# A minibinder on the aromatic surface of a nucleoside 2-deoxyribosyltransferase

The surface this binder covers, on the nucleoside 2-deoxyribosyltransferase of Falsibacillus albus, is a patch of aromatic side chains bordered by polar and acidic ones. The structures and outcomes that follow are computed predictions, and none has been checked by experiment.

Target sequence: MVRVFIAAPFFSDEQIDRVHRLETALAKNPYVIDIYSARFHQNEQLPFGSHIWRKTTFEQDLKFLRRADVVVTIRDFTGDCMDSGTAFEVGYAYAMQKPIILIEEKDFPPNLMLVESLHAFFKHVEDMATYNFHQMPAIPYEGPMV

Starting binder, 79 residues: RLSAEEMERILEKLLRAYRRLYEEDPNKISVKYGVWMLEQLLAFMRANPGGYREQIRRGFRRLVDQAAGSPAVVREVER

Predicted complex (target, then binder):
Amino acid sequence: MVRVFIAAPFFSDEQIDRVHRLETALAKNPYVIDIYSARFHQNEQLPFGSHIWRKTTFEQDLKFLRRADVVVTIRDFTGDCMDSGTAFEVGYAYAMQKPIILIEEKDFPPNLMLVESLHAFFKHVEDMATYNFHQMPAIPYEGPMV
Amino acid sequence: RLSAEEMERILEKLLRAYRRLYEEDPNKISVKYGVWMLEQLLAFMRANPGGYREQIRRGFRRLVDQAAGSPAVVREVER
């Protein structure tokens, strides 16, 4: 039974829709007991963008990232770049030796640092509904990278 | 290549659209981030006239792409 941290941007309707589909898939998976999705933890009691909001939100997200057993990452690009916040969370997870699952639903080659840090690669968030989080089979990325 | 003046005009148009959406649903997180990010980039551009051209172009592209990924924003801009 595993705790999942979702590392993904949610700055557009498209990105929110993809994160929501991932949340739905994970909720169907019998091995997943907890899902942290930051879009539901935005500290609405604090003034948005204020120093206290930024610090509280940052510390809260990192607290749950440290507690997670696995990080499920969506590479959802804006232009030709990965979201910086997502990249930070992947780097932090790797340093803590947490397995990282990378999902890329678009056809843009991932950066080598994402490829070399991942445990398993998928093209569709829906694959998380049936992924065996108990055995955690490794699924390498076998395509072009940048 | 768009000039700094052209980029600023486009960002201001986007900000007006995001602000109207914010009035309709103040709790939609993508709209809250959109307003905040647009205000930050516009303030930065105005404080640094003629400077940071590549960083500003990257920020501009990011915010335009985020807007294009939100059908509600696209419809609001087109009104």

The binder's helix 2 lies across target Phe10, Phe11, Phe48 and Trp53. Helix 3 runs past target Phe11 and Thr78, and the loops leading into helices 2 and 4 meet target Asp13. Each candidate is made from the running best, initially the starting binder, and compared with it.

## Helix 2 and the aromatic patch

The first candidate, Lys32Leu, is predicted to be strongly destabilizing for binding. Binder Lys32 rests against target Phe48, and with leucine the model cannot place the binder reliably. Lysine offers a long carbon chain tipped with a charge, whereas leucine is shorter, branched and neutral.

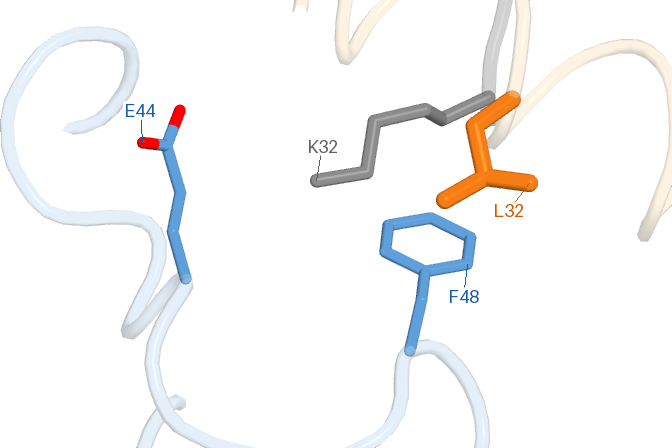
Lys32Leu laid onto the earlier pose near target Glu44 and Phe48, with the old side chain gray, the new one orange and target residues blue. Only one of the repeated predictions is pictured each time, with dashes for its possible hydrogen bonds; some don't hold up in repeat predictions, and the text doesn't count them.

With Lys32Met, predicted binding drops sharply. Methionine is unbranched and could plausibly lie along target Phe48, yet the pose is again uncertain. A hydrophobic chain alone seems insufficient, so lysine's charge may matter, although it forms no salt bridge here.

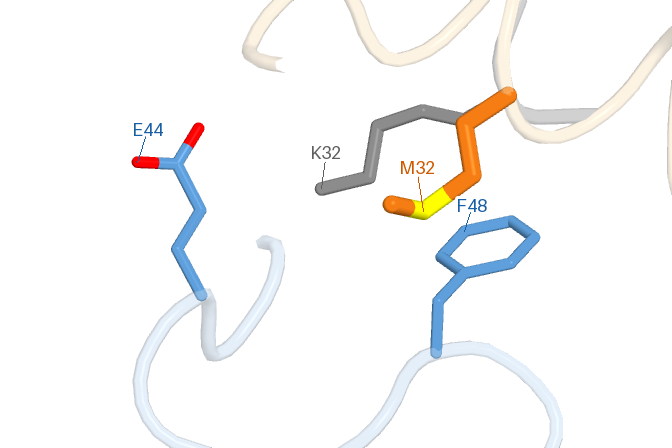
Lys32Met laid onto the earlier pose, with target Glu44 and Phe48.

Under Tyr33Val, modelled binding is much worse. Binder Tyr33 packs against target Phe11, Phe48 and Trp53 and hydrogen-bonds to Gln42. The variant has no dependable pose, probably because valine is too small to span these rings.

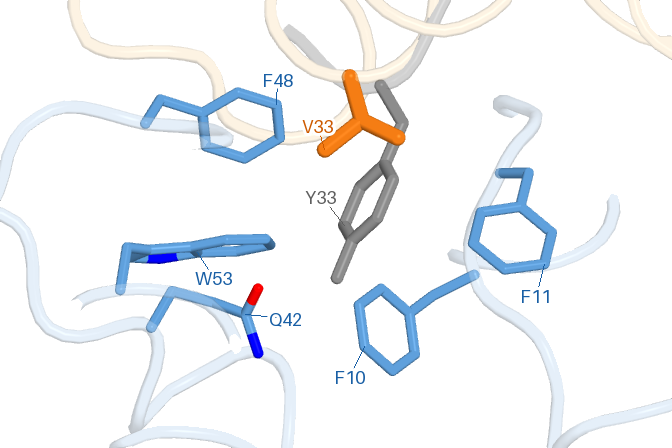
Tyr33Val laid onto the earlier pose, with target Phe10, Phe11, Gln42, Phe48 and Trp53.

Against the running best, Ile29Leu likely wins on predicted binding. Leucine keeps isoleucine's contacts with target Phe10 and Gln42 and also reaches Arg39, perhaps because it branches farther from the backbone. Elsewhere, binder Ser30 gains a hydrogen bond to target Asp13 and Tyr33 meets Phe10, while some contacts disappear, including binder Arg61's salt bridge to target Asp80. Leu29 is carried forward.

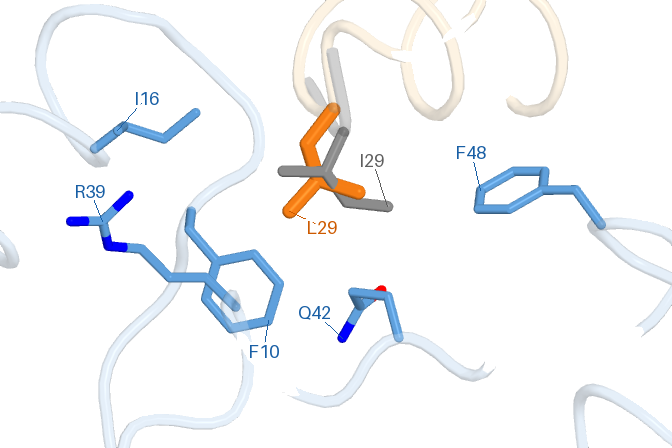
Ile29Leu, with target Phe10, Ile16, Arg39, Gln42 and Phe48.

## Helices 3 and 4

For Gln66Arg, the computed result is a large loss relative to the running best. Binder Gln66, in helix 3, only grazes target Phe11, Ser12 and Phe77, yet arginine leaves the binder's placement in doubt. Such light contacts do not explain the loss, though a longer, charged side chain may be hard to accommodate.

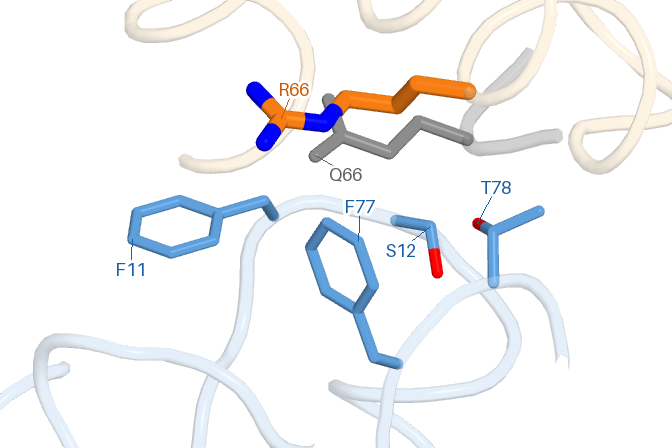
Gln66Arg, with target Phe11, Ser12, Phe77 and Thr78.

Ala72Phe is predicted to be destabilizing for binding. Binder Ala72, in helix 4, just brushes target Asp13. The phenyl ring finds no lasting partner, and binder Ser70 stops packing against Asp13, suggesting that added bulk disturbs this polar edge.

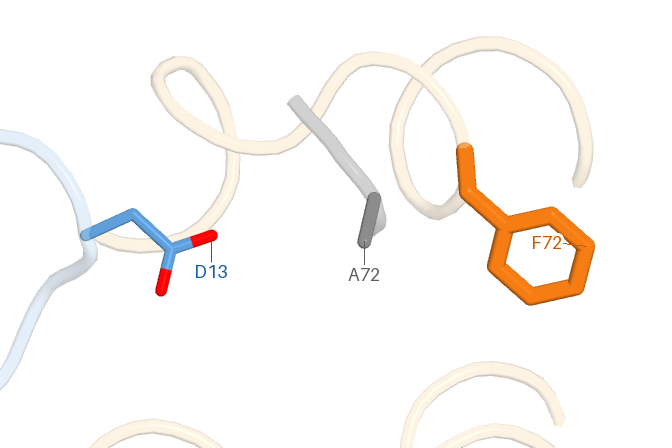
Ala72Phe, with target Asp13.

## The start of helix 2 and its neighbors

With Ser30Thr, predicted binding goes down. Binder Ser30 touches target Ser12 and hydrogen-bonds to Asp13. Threonine keeps both interactions and adds packing against Phe11 and Ile16, so the contacts do not explain the loss. One possibility is that a side chain branched at its beta carbon fits this helical position less comfortably.

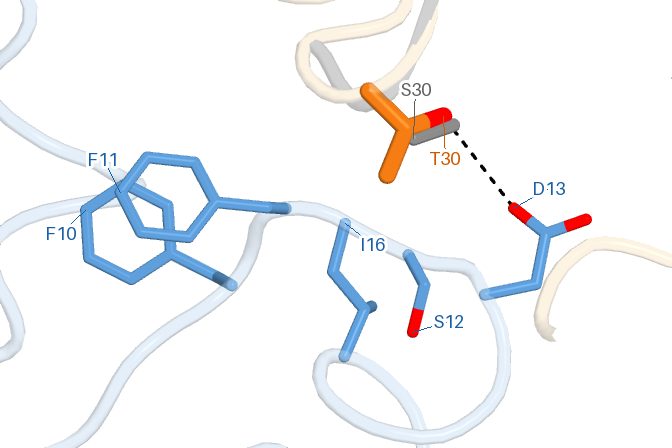
Ser30Thr, with target Phe10, Phe11, Ser12, Asp13 and Ile16.

Under Leu29Val + Arg61Lys, modelled binding is worse. Valine still meets target Phe10 and Gln42 but falls short of Arg39, and binder Ser30 loses its hydrogen bond to target Asp13. In helix 3, lysine fails to keep Arg61's contact with target Thr78. This fits a need for reach at position 29, but either substitution could be responsible.

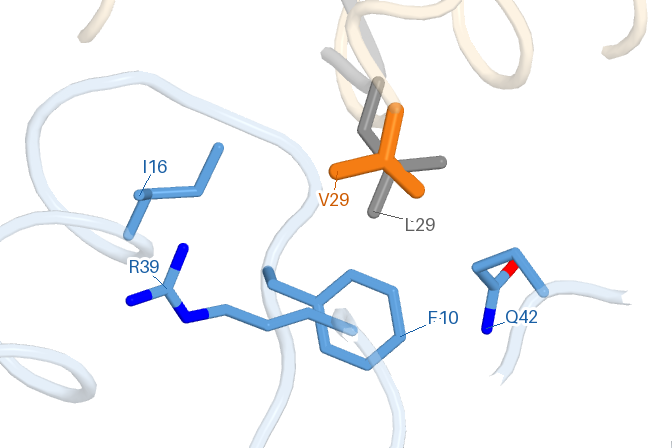
Leu29Val, with target Phe10, Ile16, Arg39 and Gln42.

Against the running best, Ser30Val + Tyr33Phe likely loses on predicted binding, and by a wide margin. The pair removes the hydroxyls through which binder Ser30 bonds to target Asp13 and Tyr33 to Gln42. No trustworthy pose emerges, and this candidate cannot separate the two effects.

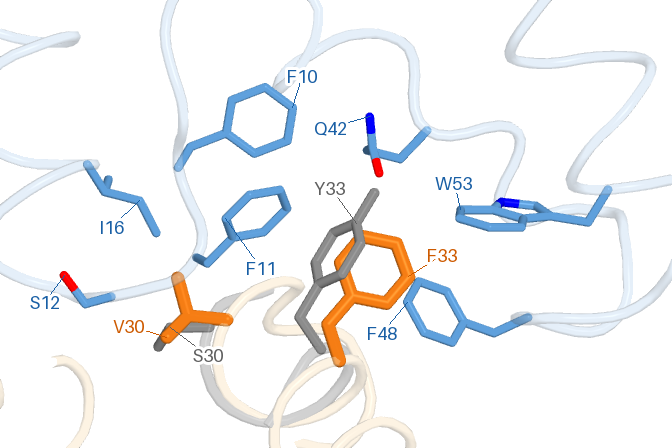
Ser30Val + Tyr33Phe laid onto the earlier pose, with target Phe10, Phe11, Ser12, Ile16, Gln42, Phe48 and Trp53.

## The middle of helix 2 and the loop after helix 3

For Tyr33Phe + Ser70Thr, the computed result is a large gain over the running best. Phe33 stays against target Phe10, Phe11 and Phe48 while giving up the Gln42 hydrogen bond and, in this structure, the Trp53 contact. Like serine, Thr70 packs against target Asp13 and bonds to its backbone, and binder Gly69 gains a backbone hydrogen bond to the same residue.

Neither substitution can be credited alone, and both are carried forward. The tyrosine hydroxyl appears dispensable in this setting, which casts suspicion on Val30 in the previous candidate.

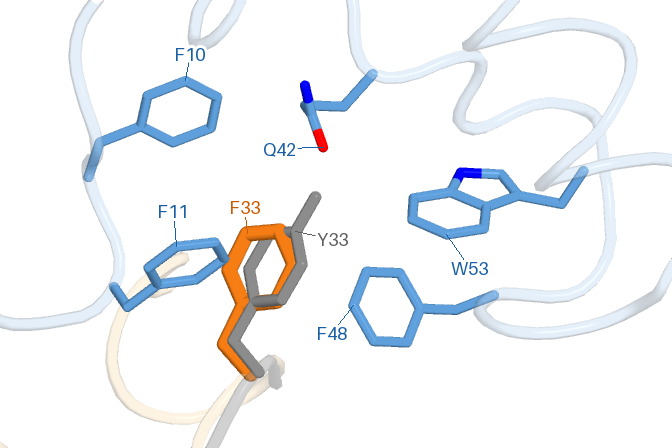
Tyr33Phe, with target Phe10, Phe11, Gln42, Phe48 and Trp53.

Phe33Leu + Trp36Gln is predicted to be severely destabilizing for binding. Binder Trp36 covers target Phe48, Gly49, Trp53 and Arg54, alongside the patch held by Phe33. With both rings removed, the model settles on no convincing arrangement, plausibly because so much flat hydrophobic surface is gone.

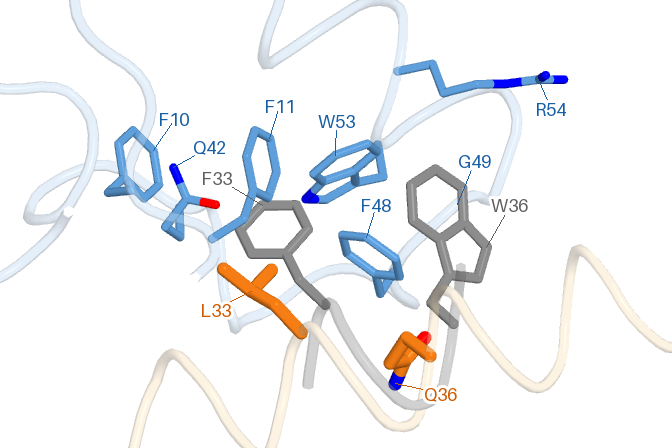
Phe33Leu + Trp36Gln, with target Phe10, Phe11, Gln42, Phe48, Gly49, Trp53 and Arg54.

With Lys32Arg + Phe33Val, predicted binding falls steeply. Both original side chains touch target Phe48, and the variant's pose is unreliable. Valine at binder position 33 has already fared badly alone, so this says little about whether arginine can replace Lys32.

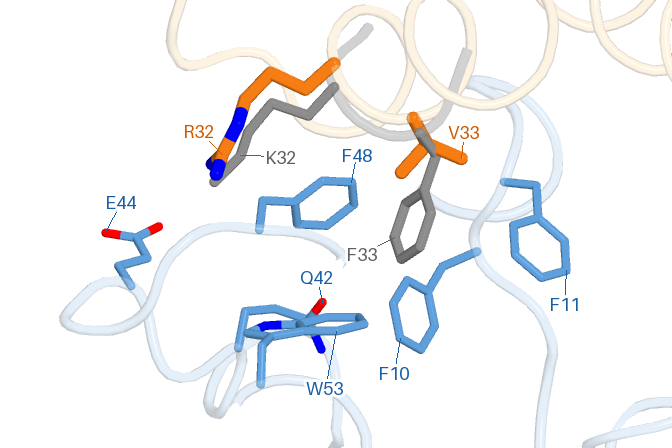
Lys32Arg + Phe33Val, with target Phe10, Phe11, Gln42, Glu44, Phe48 and Trp53.

## Around target Phe11 and Asp13

Under Met37His, modelled binding is better. Binder Met37, in helix 2, hardly reaches target Phe11, whereas histidine packs against it, and binder Gln66 gains a hydrogen bond to the Phe11 backbone. A compact, polar ring may suit a spot where an aromatic side chain lies beside available backbone groups. His37 joins the running best.

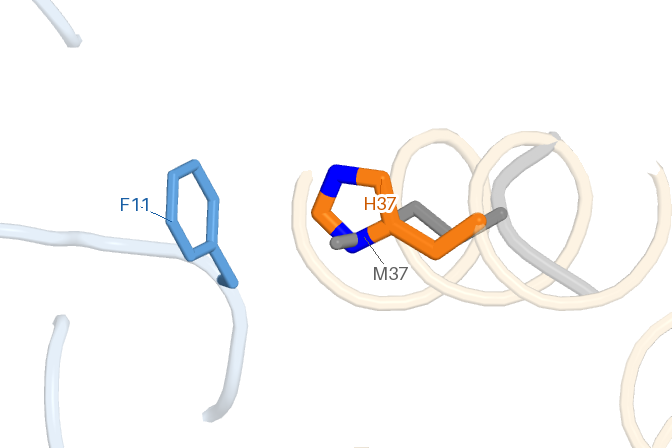
Met37His, with target Phe11.

Against the running best, Gln66Leu + Gly69Tyr likely loses heavily on predicted binding. Leucine touches target Phe11 and Thr78 but cannot make glutamine's hydrogen bond to the Phe11 backbone. Tyr69 keeps glycine's backbone bonds to target Asp13 and Glu14 and adds packing against Glu14. The lost bond or strain from replacing glycine could each account for the result.

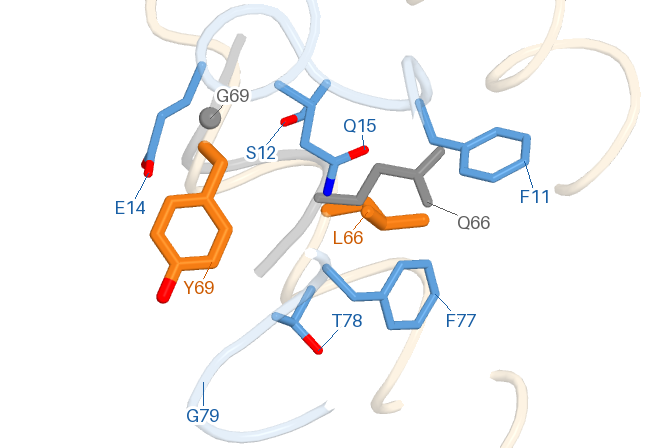
Gln66Leu + Gly69Tyr, with target Phe11, Ser12, Glu14, Gln15, Phe77, Thr78 and Gly79.

For Phe33Leu alone, the computed result is a large loss. In the current running best, binder Phe33 touches target Trp53 as well as Phe10, Phe11 and Phe48. Leucine keeps the phenylalanine contacts but misses Trp53. Together with the valine result, this suggests that the position needs the breadth of an aromatic ring.

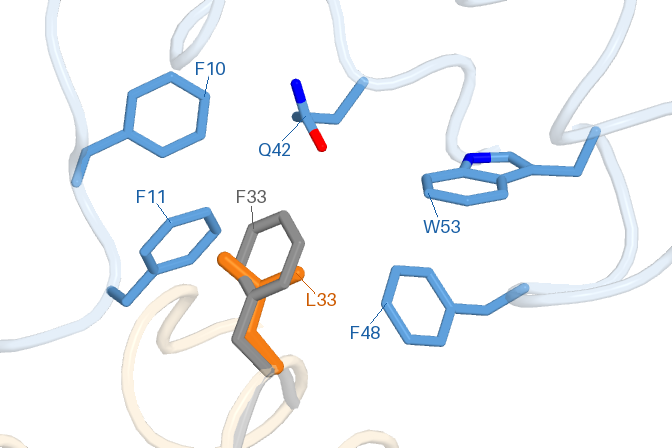
Phe33Leu, with target Phe10, Phe11, Gln42, Phe48 and Trp53.

Pro71Arg is predicted to be destabilizing for binding. Binder Pro71, at the start of helix 4, skims target Asp13, while arginine forms a salt bridge with Asp17. The contacts do not account for the loss, but an exposed ion pair may be worth less than proline's rigidity.

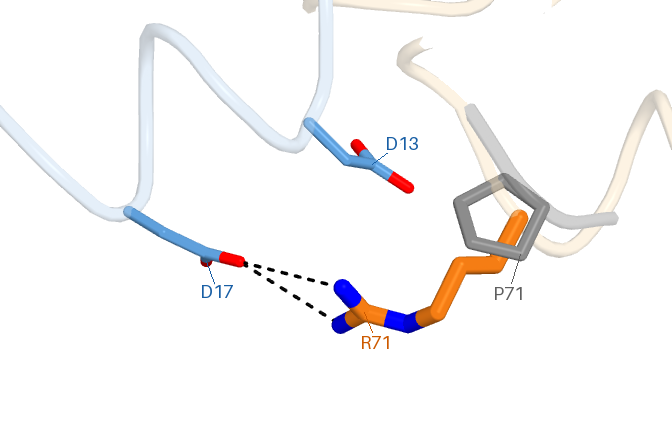
Pro71Arg, with target Asp13 and Asp17.

## The interface as a whole

The best design overall carries Ile29Leu + Tyr33Phe + Met37His + Ser70Thr. Its predicted binding is far better than the starting binder's, and its interface is modelled with confidence.

Final binder: RLSAEEMERILEKLLRAYRRLYEEDPNKLSVKFGVWHLEQLLAFMRANPGGYREQIRRGFRRLVDQAAGTPAVVREVER

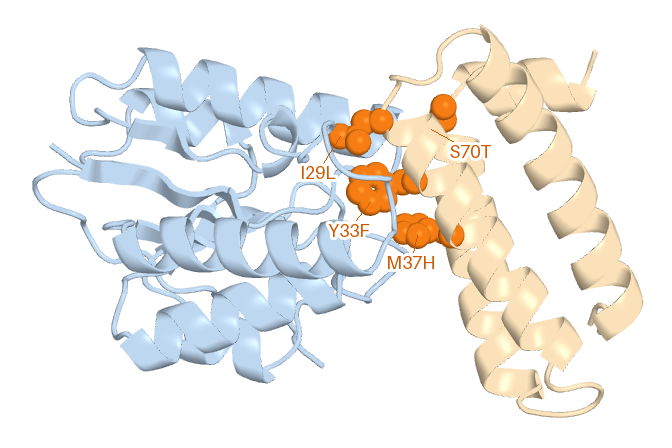
The final complex, with the target pale blue, the binder pale orange and side chains that differ from the start as orange spheres.

The predictions favor an aromatic center on helix 2. Binder position 33 needs a ring spanning target Phe10, Phe11, Phe48 and Trp53. Trp36 extends that cover toward Arg54, although its contribution is never isolated. Around this center, the preferred binder residues are leucine at 29, reaching target Arg39, lysine at 32 against Phe48, and histidine at 37 against Phe11.

At the polar edge, the favored design uses hydrogen bonds from binder Ser30 to target Asp13, from Gln66 to the Phe11 backbone, and from Gly69 and Thr70 to the backbone around Asp13. Binder Lys28 supplies a salt bridge to Asp13, though no candidate varies it.

The predictions argue against aliphatic side chains at binder position 33, purely hydrophobic ones at 32, beta branching at 30, arginine at 66 or 71, and a bulky ring at 72. On this surface, an added contact is no guarantee of better predicted binding.